# Side-chain substitutions in a nanobody against a TusA family sulfurtransferase

The target was a sulfurtransferase TusA family protein from Myxococcota, possibly a single domain of it: MAAHELDCKGLNCPMPIVRLSQAMRRLTAGEVIVIEADDPAFRADLEAWVRRFGHVIETFDAVTDRIVRATVKKS

The starting binder was a nanobody (VHH): QVQLVESGGGLVQAGGSLRLSCAASGSISDYDMEGWYRQAPGKQRELVAAIVPGIGPHYADSVKGRFTLSRDNAKNTVYLQMNSLKPEDTAVYYCNVYDDGQYWGQGTQVTVSS

Predicted complex (target, then binder):
Amino acid sequence: MAAHELDCKGLNCPMPIVRLSQAMRRLTAGEVIVIEADDPAFRADLEAWVRRFGHVIETFDAVTDRIVRATVKKS
Amino acid sequence: QVQLVESGGGLVQAGGSLRLSCAASGSISDYDMEGWYRQAPGKQRELVAAIVPGIGPHYADSVKGRFTLSRDNAKNTVYLQMNSLKPEDTAVYYCNVYDDGQYWGQGTQVTVSS
């Protein structure tokens, strides 16, 4: 089970990434966090953000037509 | 502790321009977002523009192409250049920073007359 979770449903770009960035302050390398979001830009923002900072998207799942759940590993 | 001080608000005619400044009194070397929100009477506070490290600046759809966000790192100051102002832009504009916490300025009034 994931030790860290963020619920960013209802938040619009760029706030899901801002919340994730804040949460990353409390993680160490190798730890994972699960984030749910429903903003249409979230996938593109997440891909750019993790590429820029060297983190890894381990999974990316459609929970519903609008809600996605991503597992992100801190490098 | 970080204190945020906005300036540059005022009364301007439609079509005009204003430049808002947000100066930080402390060091903000490791932020998650710096930006501007606004709140018009009877409406909820809304994000106008933000700098997010790693993914660059974002603008609300209502201001894209008219507002430009920039930062002067030497002065620890964020600017919002507001061009082609409309009466709908009338609001109190708040500077905002997220890091481990969240900080707000006290707001600066922008009034755009028709």

Residues are numbered sequentially along each chain, not by an antibody scheme. Nothing was tested at the bench, so all structures and outcomes here are computed predictions.

The site was mostly helical. It took in the target's Met15, Ile17, Val18, Ser21, Gln22 and Arg25, a second group around Asp45, Ala48, Trp49 and Phe53, and the loop residues Cys13 and Pro14.

In the starting model, the binder's CDR1 formed salt bridges from Asp30 and Asp32 to target Arg25, while its Met33 lay against target Met15 and Val18. CDR2, with framework Leu47, covered the target's loop and nearby hydrophobic surface. CDR3 reached target Met15, Val18, Gln22 and Arg26.

## Trial 1: Asp99 to Gln

Changing the binder's CDR3 residue Asp99 to Gln was predicted to be neutral. Its backbone hydrogen bond moved from target Gln22 to Arg25, and the neighbouring Asp100 lost its salt bridge with target Arg26. Any side chain can leave a backbone bond available, which may explain the tolerance. The starting design was kept.

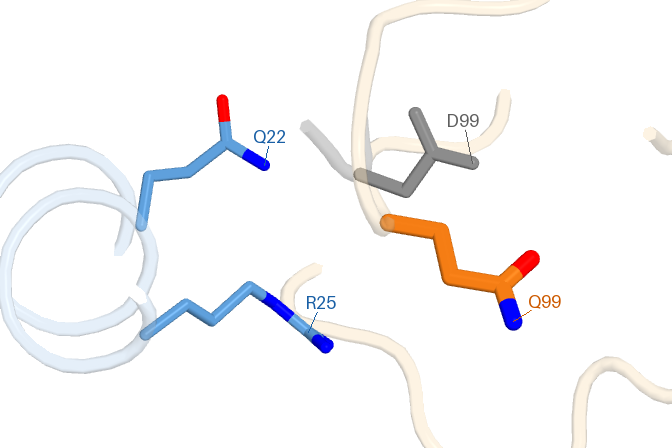
Asp99 to Gln near target Gln22 and Arg25, with the old side chain gray, the new one orange and target residues blue. These views use one predicted model apiece and draw its polar contacts as dashes; some don't hold up in repeat predictions, and the text doesn't count them.

## Trial 2: Ile55 to Leu

In CDR2, Ile55 to Leu was predicted to be advantageous. Isoleucine had packed against target Ile17, Asp45, Ala48 and Trp49, whereas leucine held steady contact only with Ile17 and Asp45. Leucine branches farther from the backbone and may have fitted more comfortably, though the contacts alone did not explain the gain. This became the best design so far.

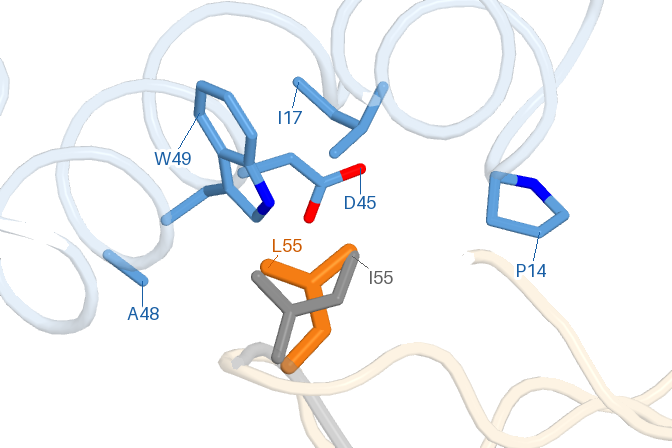
Ile55 to Leu among target Pro14, Ile17, Asp45, Ala48 and Trp49.

## Trial 3: Tyr31 to Asn

Replacing Tyr31 in CDR1 with Asn was predicted to be severely damaging. Tyrosine had only grazed target Arg25, and the asparagine gained a backbone hydrogen bond to target Ser21. Its neighbours paid, however: binder Asp30 lost its backbone bond and salt bridge to Arg25, and Asp32 lost its hydrogen bond to Ser21. New CDR2 packing on target Ser21 and Ala48 did not compensate, and Tyr31 stayed.

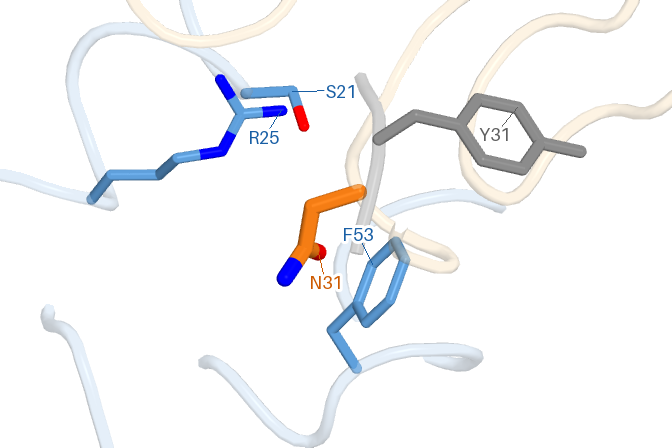
Tyr31 to Asn near target Ser21, Arg25 and Phe53, with the old binder laid onto the new pose.

## Trial 4: Tyr31 to Gly

Tyr31 to Gly scored far below the best design so far. Glycine merely brushed target Ser21 and Gln22, and binder Asp30 and Asp32 lost the same bonds as with asparagine. Extra CDR2 packing and a backbone bond from binder Tyr98 to target Gln22 were no remedy. Two small replacements with the same consequences suggested that the ring held CDR1 in shape, so it was retained.

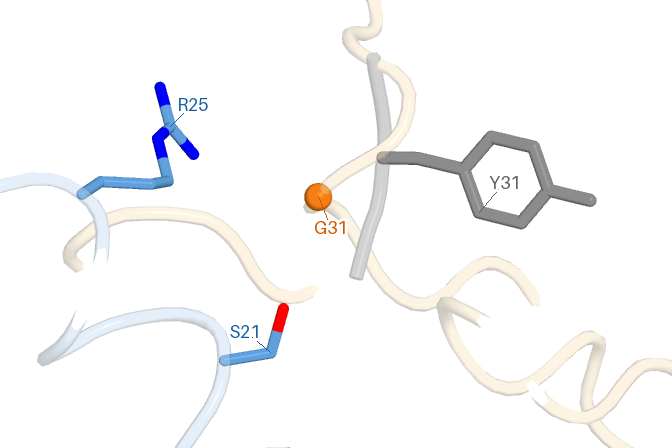
Tyr31 to Gly beside target Ser21 and Arg25.

## Trial 5: Pro53 to Gln

The CDR2 substitution Pro53 to Gln was predicted to be deleterious. Glutamine preserved the packing on target Phe53 and added a backbone hydrogen bond to target Trp49. Proline restricts the backbone, and losing that restraint may have cost more than the new bond returned. The substitution was dropped.

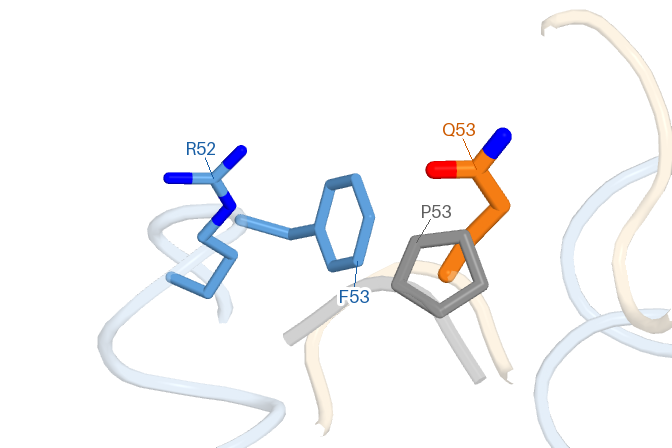
Pro53 to Gln beside target Arg52 and Phe53.

## Trial 6: Pro53 to Val

Pro53 to Val was predicted to be strongly deleterious. Valine also packed on target Phe53 and bonded through its backbone to target Trp49, and binder Leu55 regained target Ala48. Over in CDR1, Asp30 lost its salt bridge with target Arg25. Since both a polar and a hydrophobic replacement fared badly, proline's geometry probably mattered, and it stayed.

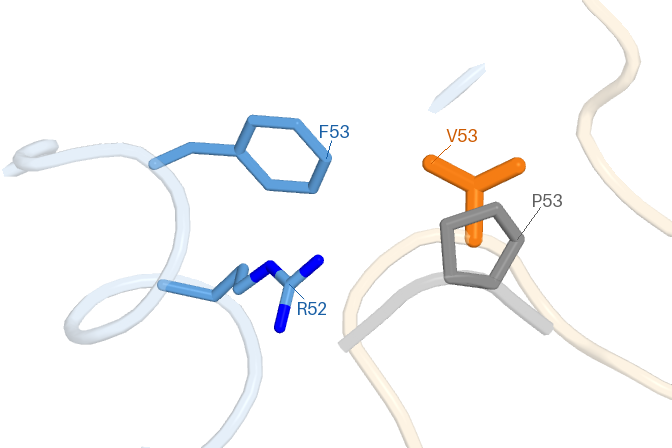
Pro53 to Val beside target Arg52 and Phe53.

## Trial 7: Ala50 to Gly

Ala50 to Gly, in CDR2, was predicted to be tolerated. Alanine had made only glancing contact with target Pro14, and glycine made no consistent contact at all. The methyl group apparently contributed little, but removing it offered no advantage, so alanine remained.

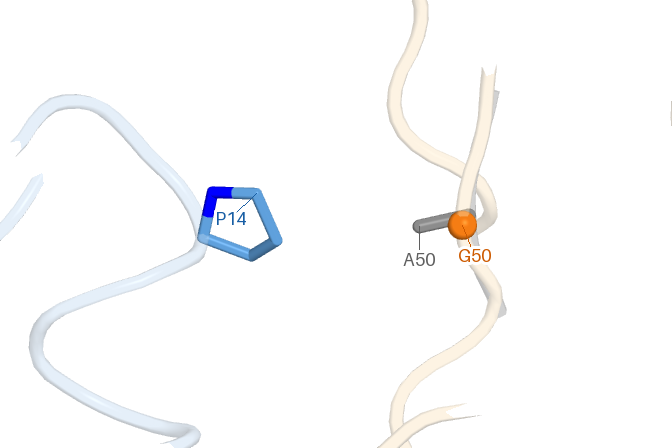
Ala50 to Gly near target Pro14.

## Trial 8: Asp99 to Phe

With Asp99 to Phe, the binder scored level with the best design so far. As with glutamine, the backbone hydrogen bond shifted from target Gln22 to Arg25, and the new ring also lay against Arg25. Acidic, amide and aromatic side chains thus performed alike at this CDR3 position. Asp99 was kept.

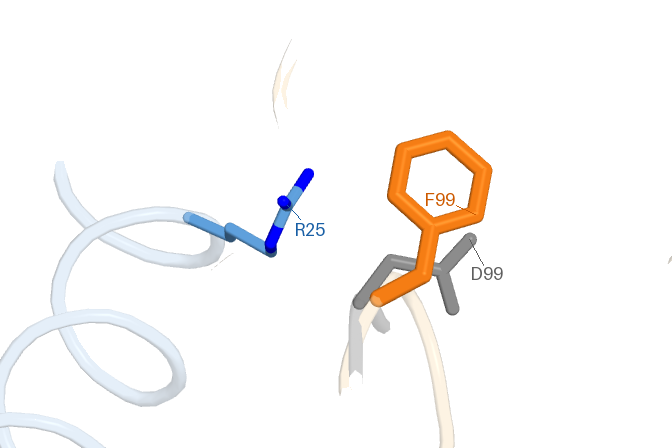
Asp99 to Phe beside target Arg25.

## Trial 9: His58 to Tyr

Exchanging His58 in CDR2 for Tyr was predicted to be neutral. Both rings rested on target Cys13 and Pro14, but tyrosine lacked the hydrogen bond that histidine made to the Cys13 backbone in this comparison. Ring packing therefore seemed more important than that bond. Histidine stayed.

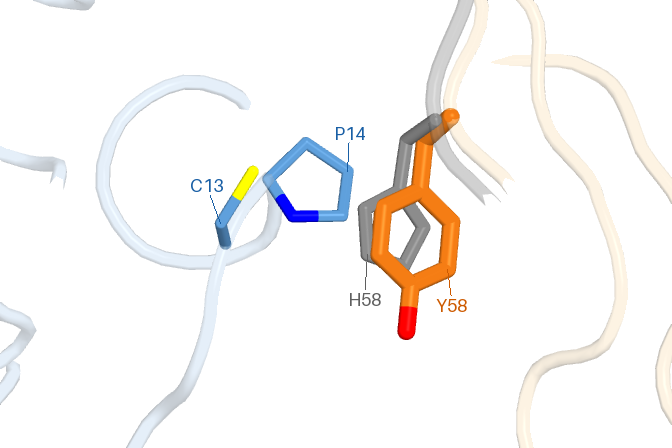
His58 to Tyr against target Cys13 and Pro14.

## Trial 10: Tyr98 to Arg

In CDR3, Tyr98 to Arg was predicted to be beneficial. Tyrosine had packed against target Met15, Val18 and Gln22, which arginine touched only lightly, and binder Met33 lost its packing on Met15. These contacts did not account for the improvement, though they suggested that the aromatic ring was dispensable. Arg98 joined Leu55 in the best design so far.

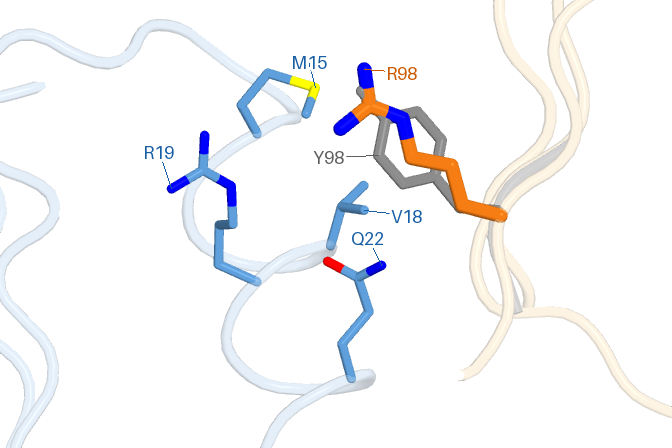
Tyr98 to Arg near target Met15, Val18, Arg19 and Gln22.

## Trial 11: Gly54 to Tyr, His58 to Phe and Asp100 to Tyr

Together, Gly54 to Tyr and His58 to Phe in CDR2, with Asp100 to Tyr in CDR3, were predicted to be highly damaging. The variant could not be placed reliably on the target. Beforehand, Gly54 had skimmed target Ala48, Trp49, Arg52 and Phe53, His58 had covered target Cys13 and Pro14, and Asp100 had leaned on target Arg25. Crowding at position 54 was plausible, but no substitution could be blamed individually. None was carried forward.

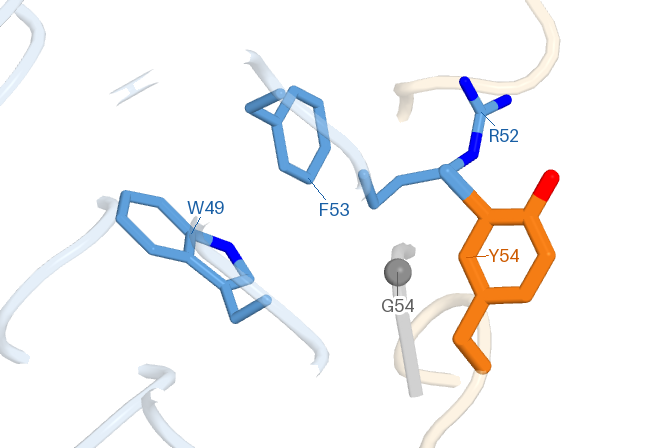
Gly54 to Tyr near target Trp49, Arg52 and Phe53.

## Trial 12: Gln102 to Glu

Gln102 to Glu, in CDR3, left the predicted outcome essentially unchanged. Neither side chain made lasting contact with the target, although binder Met33 recovered its packing on target Met15. The added charge apparently had no partner at the interface, and Gln102 was retained.

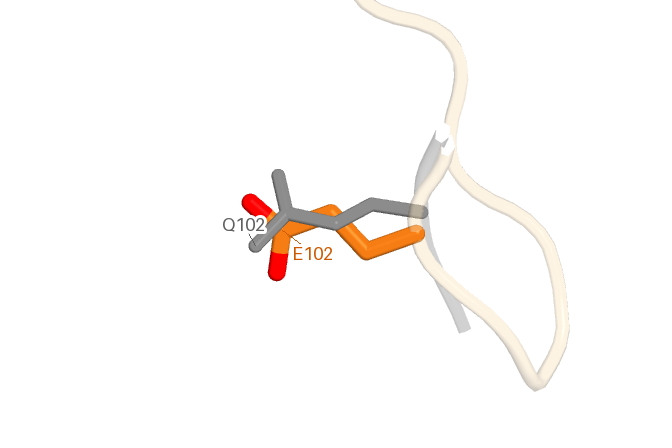
Gln102 to Glu, with no target residue close enough to be drawn.

## Trial 13: Tyr31 to Asn

Tyr31 to Asn, now in a binder carrying Arg98, scored far below the best design so far. In place of tyrosine's light touch on target Arg25, asparagine made a backbone bond to target Ser21 and packed on target Phe53, while binder Pro53 reached Ser21. Binder Asp30 lost its backbone bond to Arg25, and Asp32 lost both bonding and packing with Ser21. This again pointed to a structural role for the ring, which was kept.

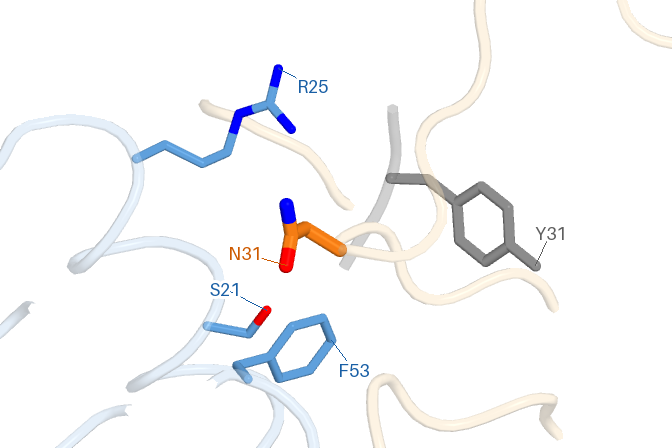
Tyr31 to Asn near target Ser21, Arg25 and Phe53, with the old binder laid onto the new pose.

## Trial 14: Asp32 to Leu

The CDR1 substitution Asp32 to Leu was predicted to be damaging. Leucine packed on target Ser21, Gln22 and Arg25, but could not reproduce aspartate's hydrogen bond to Ser21 or salt bridge with Arg25. Binder Asp100 picked up a salt bridge to Arg25, while Asp99 lost its backbone bond to Gln22. Filling the space was apparently no substitute for matching these polar partners, so Asp32 stayed.

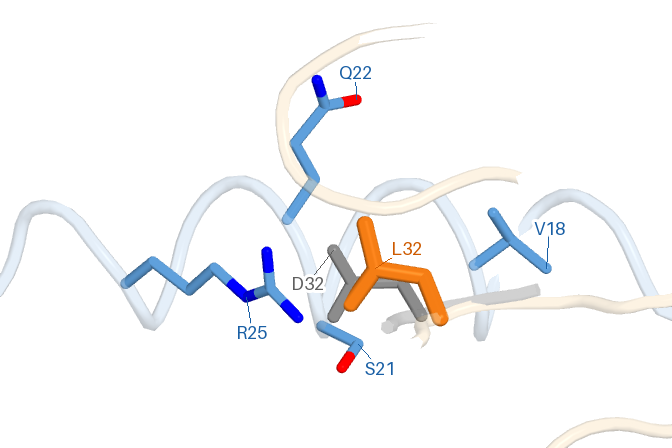
Asp32 to Leu among target Val18, Ser21, Gln22 and Arg25.

## Trial 15: Tyr31 to Phe, Gly56 to Lys and Asp100 to Ala

Combining Tyr31 to Phe, Gly56 to Lys and Asp100 to Ala, spread across the CDRs, was predicted to be advantageous. Phe31 grazed target Arg25 as tyrosine had, and position 56 had no steady target contact before or after. Ala100 only brushed target Gln22 and Arg25, where aspartate had packed on Arg25, and binder Met33 regained target Met15.

The gain could not be assigned to any one substitution. Still, the result fitted the idea that position 31 needed its ring more than its hydroxyl. All three entered the best design so far.

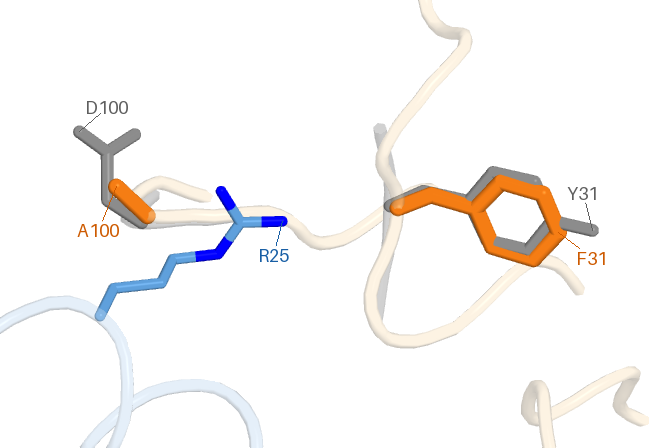
Asp100 to Ala and Tyr31 to Phe near target Arg25.

## Trial 16: Asp32 to Ser, Ala50 to Gly and Gly54 to Arg

Asp32 to Ser in CDR1, together with Ala50 to Gly and Gly54 to Arg in CDR2, was predicted to be severely deleterious. No dependable binding arrangement emerged. Serine removed the charge that had paired with target Arg25, and arginine put bulk and positive charge where glycine had lain near target Trp49 and Arg52. Either could have contributed, whereas Gly50 alone had been tolerated in an earlier background. The set was discarded.

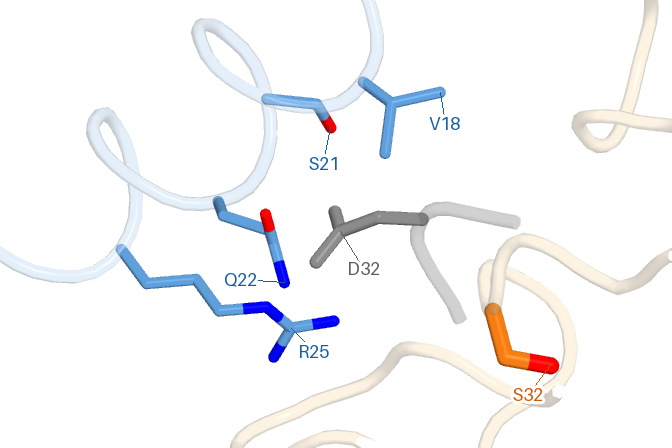
Asp32 to Ser near target Val18, Ser21, Gln22 and Arg25, with the variant laid onto the earlier design's pose.

## Trial 17: His58 to Tyr

In the updated binder, His58 to Tyr was predicted to be tolerated. Tyrosine covered target Cys13 and Pro14 just as histidine did, supporting the view that either flat ring suited this loop. With nothing gained, His58 remained.

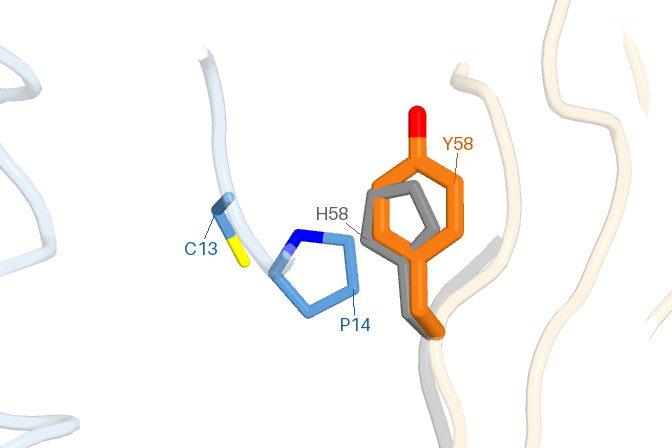
His58 to Tyr against target Cys13 and Pro14.

## Trial 18: Leu55 to Glu

Leu55 to Glu scored far below the best design so far. Leucine in CDR2 had nestled against target Ile17, Asp45 and Trp49, whereas the glutamate variant had no convincing placement on the target. A carboxylate here would probably be costly to bury among hydrophobic side chains, and could be repelled by Asp45. Leucine was kept.

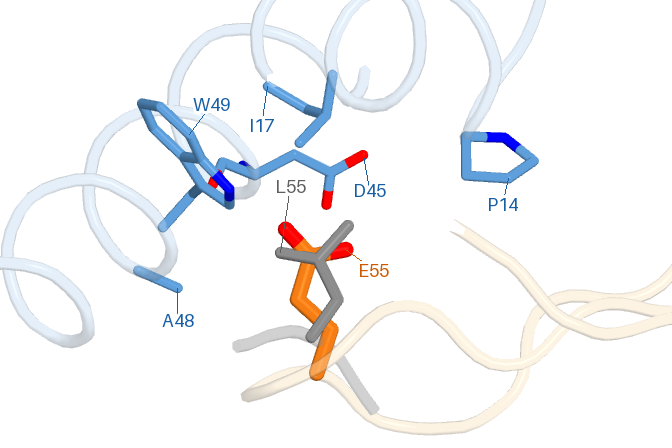
Leu55 to Glu near target Pro14, Ile17, Asp45, Ala48 and Trp49.

## The final design

The best design overall came from trial 15: QVQLVESGGGLVQAGGSLRLSCAASGSISDFDMEGWYRQAPGKQRELVAAIVPGLKPHYADSVKGRFTLSRDNAKNTVYLQMNSLKPEDTAVYYCNVRDAGQYWGQGTQVTVSS

It carried Tyr31 to Phe, Ile55 to Leu, Gly56 to Lys, Tyr98 to Arg and Asp100 to Ala. It scored far above the starting nanobody, and its interface was predicted with confidence.

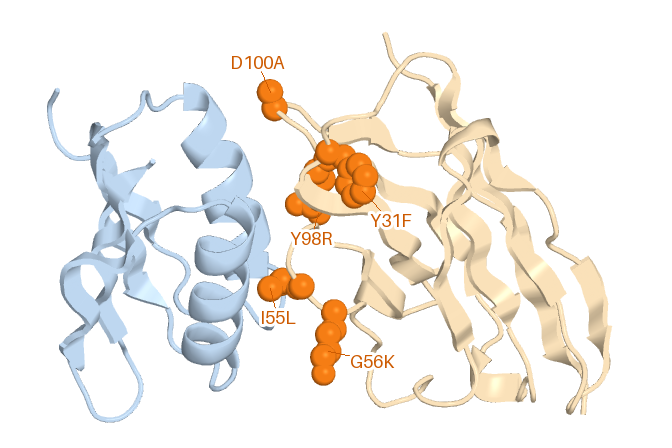
The final complex, with the target pale blue, the binder pale orange and the side chains that differ from the start as orange spheres.

## What this target wants from a binder

At the polar part of the site, the predictions favored keeping the binder's Asp30 and Asp32 paired with target Arg25, with Asp32 also bonded to Ser21. Between them they favored an aromatic residue at position 31, probably to support the loop.

Elsewhere the modelled interface rested on packing. Binder Met33, Leu47 and Val52, none of which was varied, covered target Pro14, Met15 and Val18. The predictions favored proline at binder position 53 against target Phe53, leucine at 55 against target Ile17, Asp45 and Trp49, and a ring such as histidine or tyrosine at 58 over target Cys13 and Pro14. CDR3 was more permissive: position 99 accepted varied side chains, and arginine outscored tyrosine at 98.

The predictions argued against small residues at binder position 31, leucine at 32, replacing Pro53 and placing an acid at 55. Bulk at 54 was suspect, though it was tried only alongside other substitutions. Added contacts were no guarantee of better predicted binding, especially when they came at the expense of CDR1's bonds to target Ser21 and Arg25.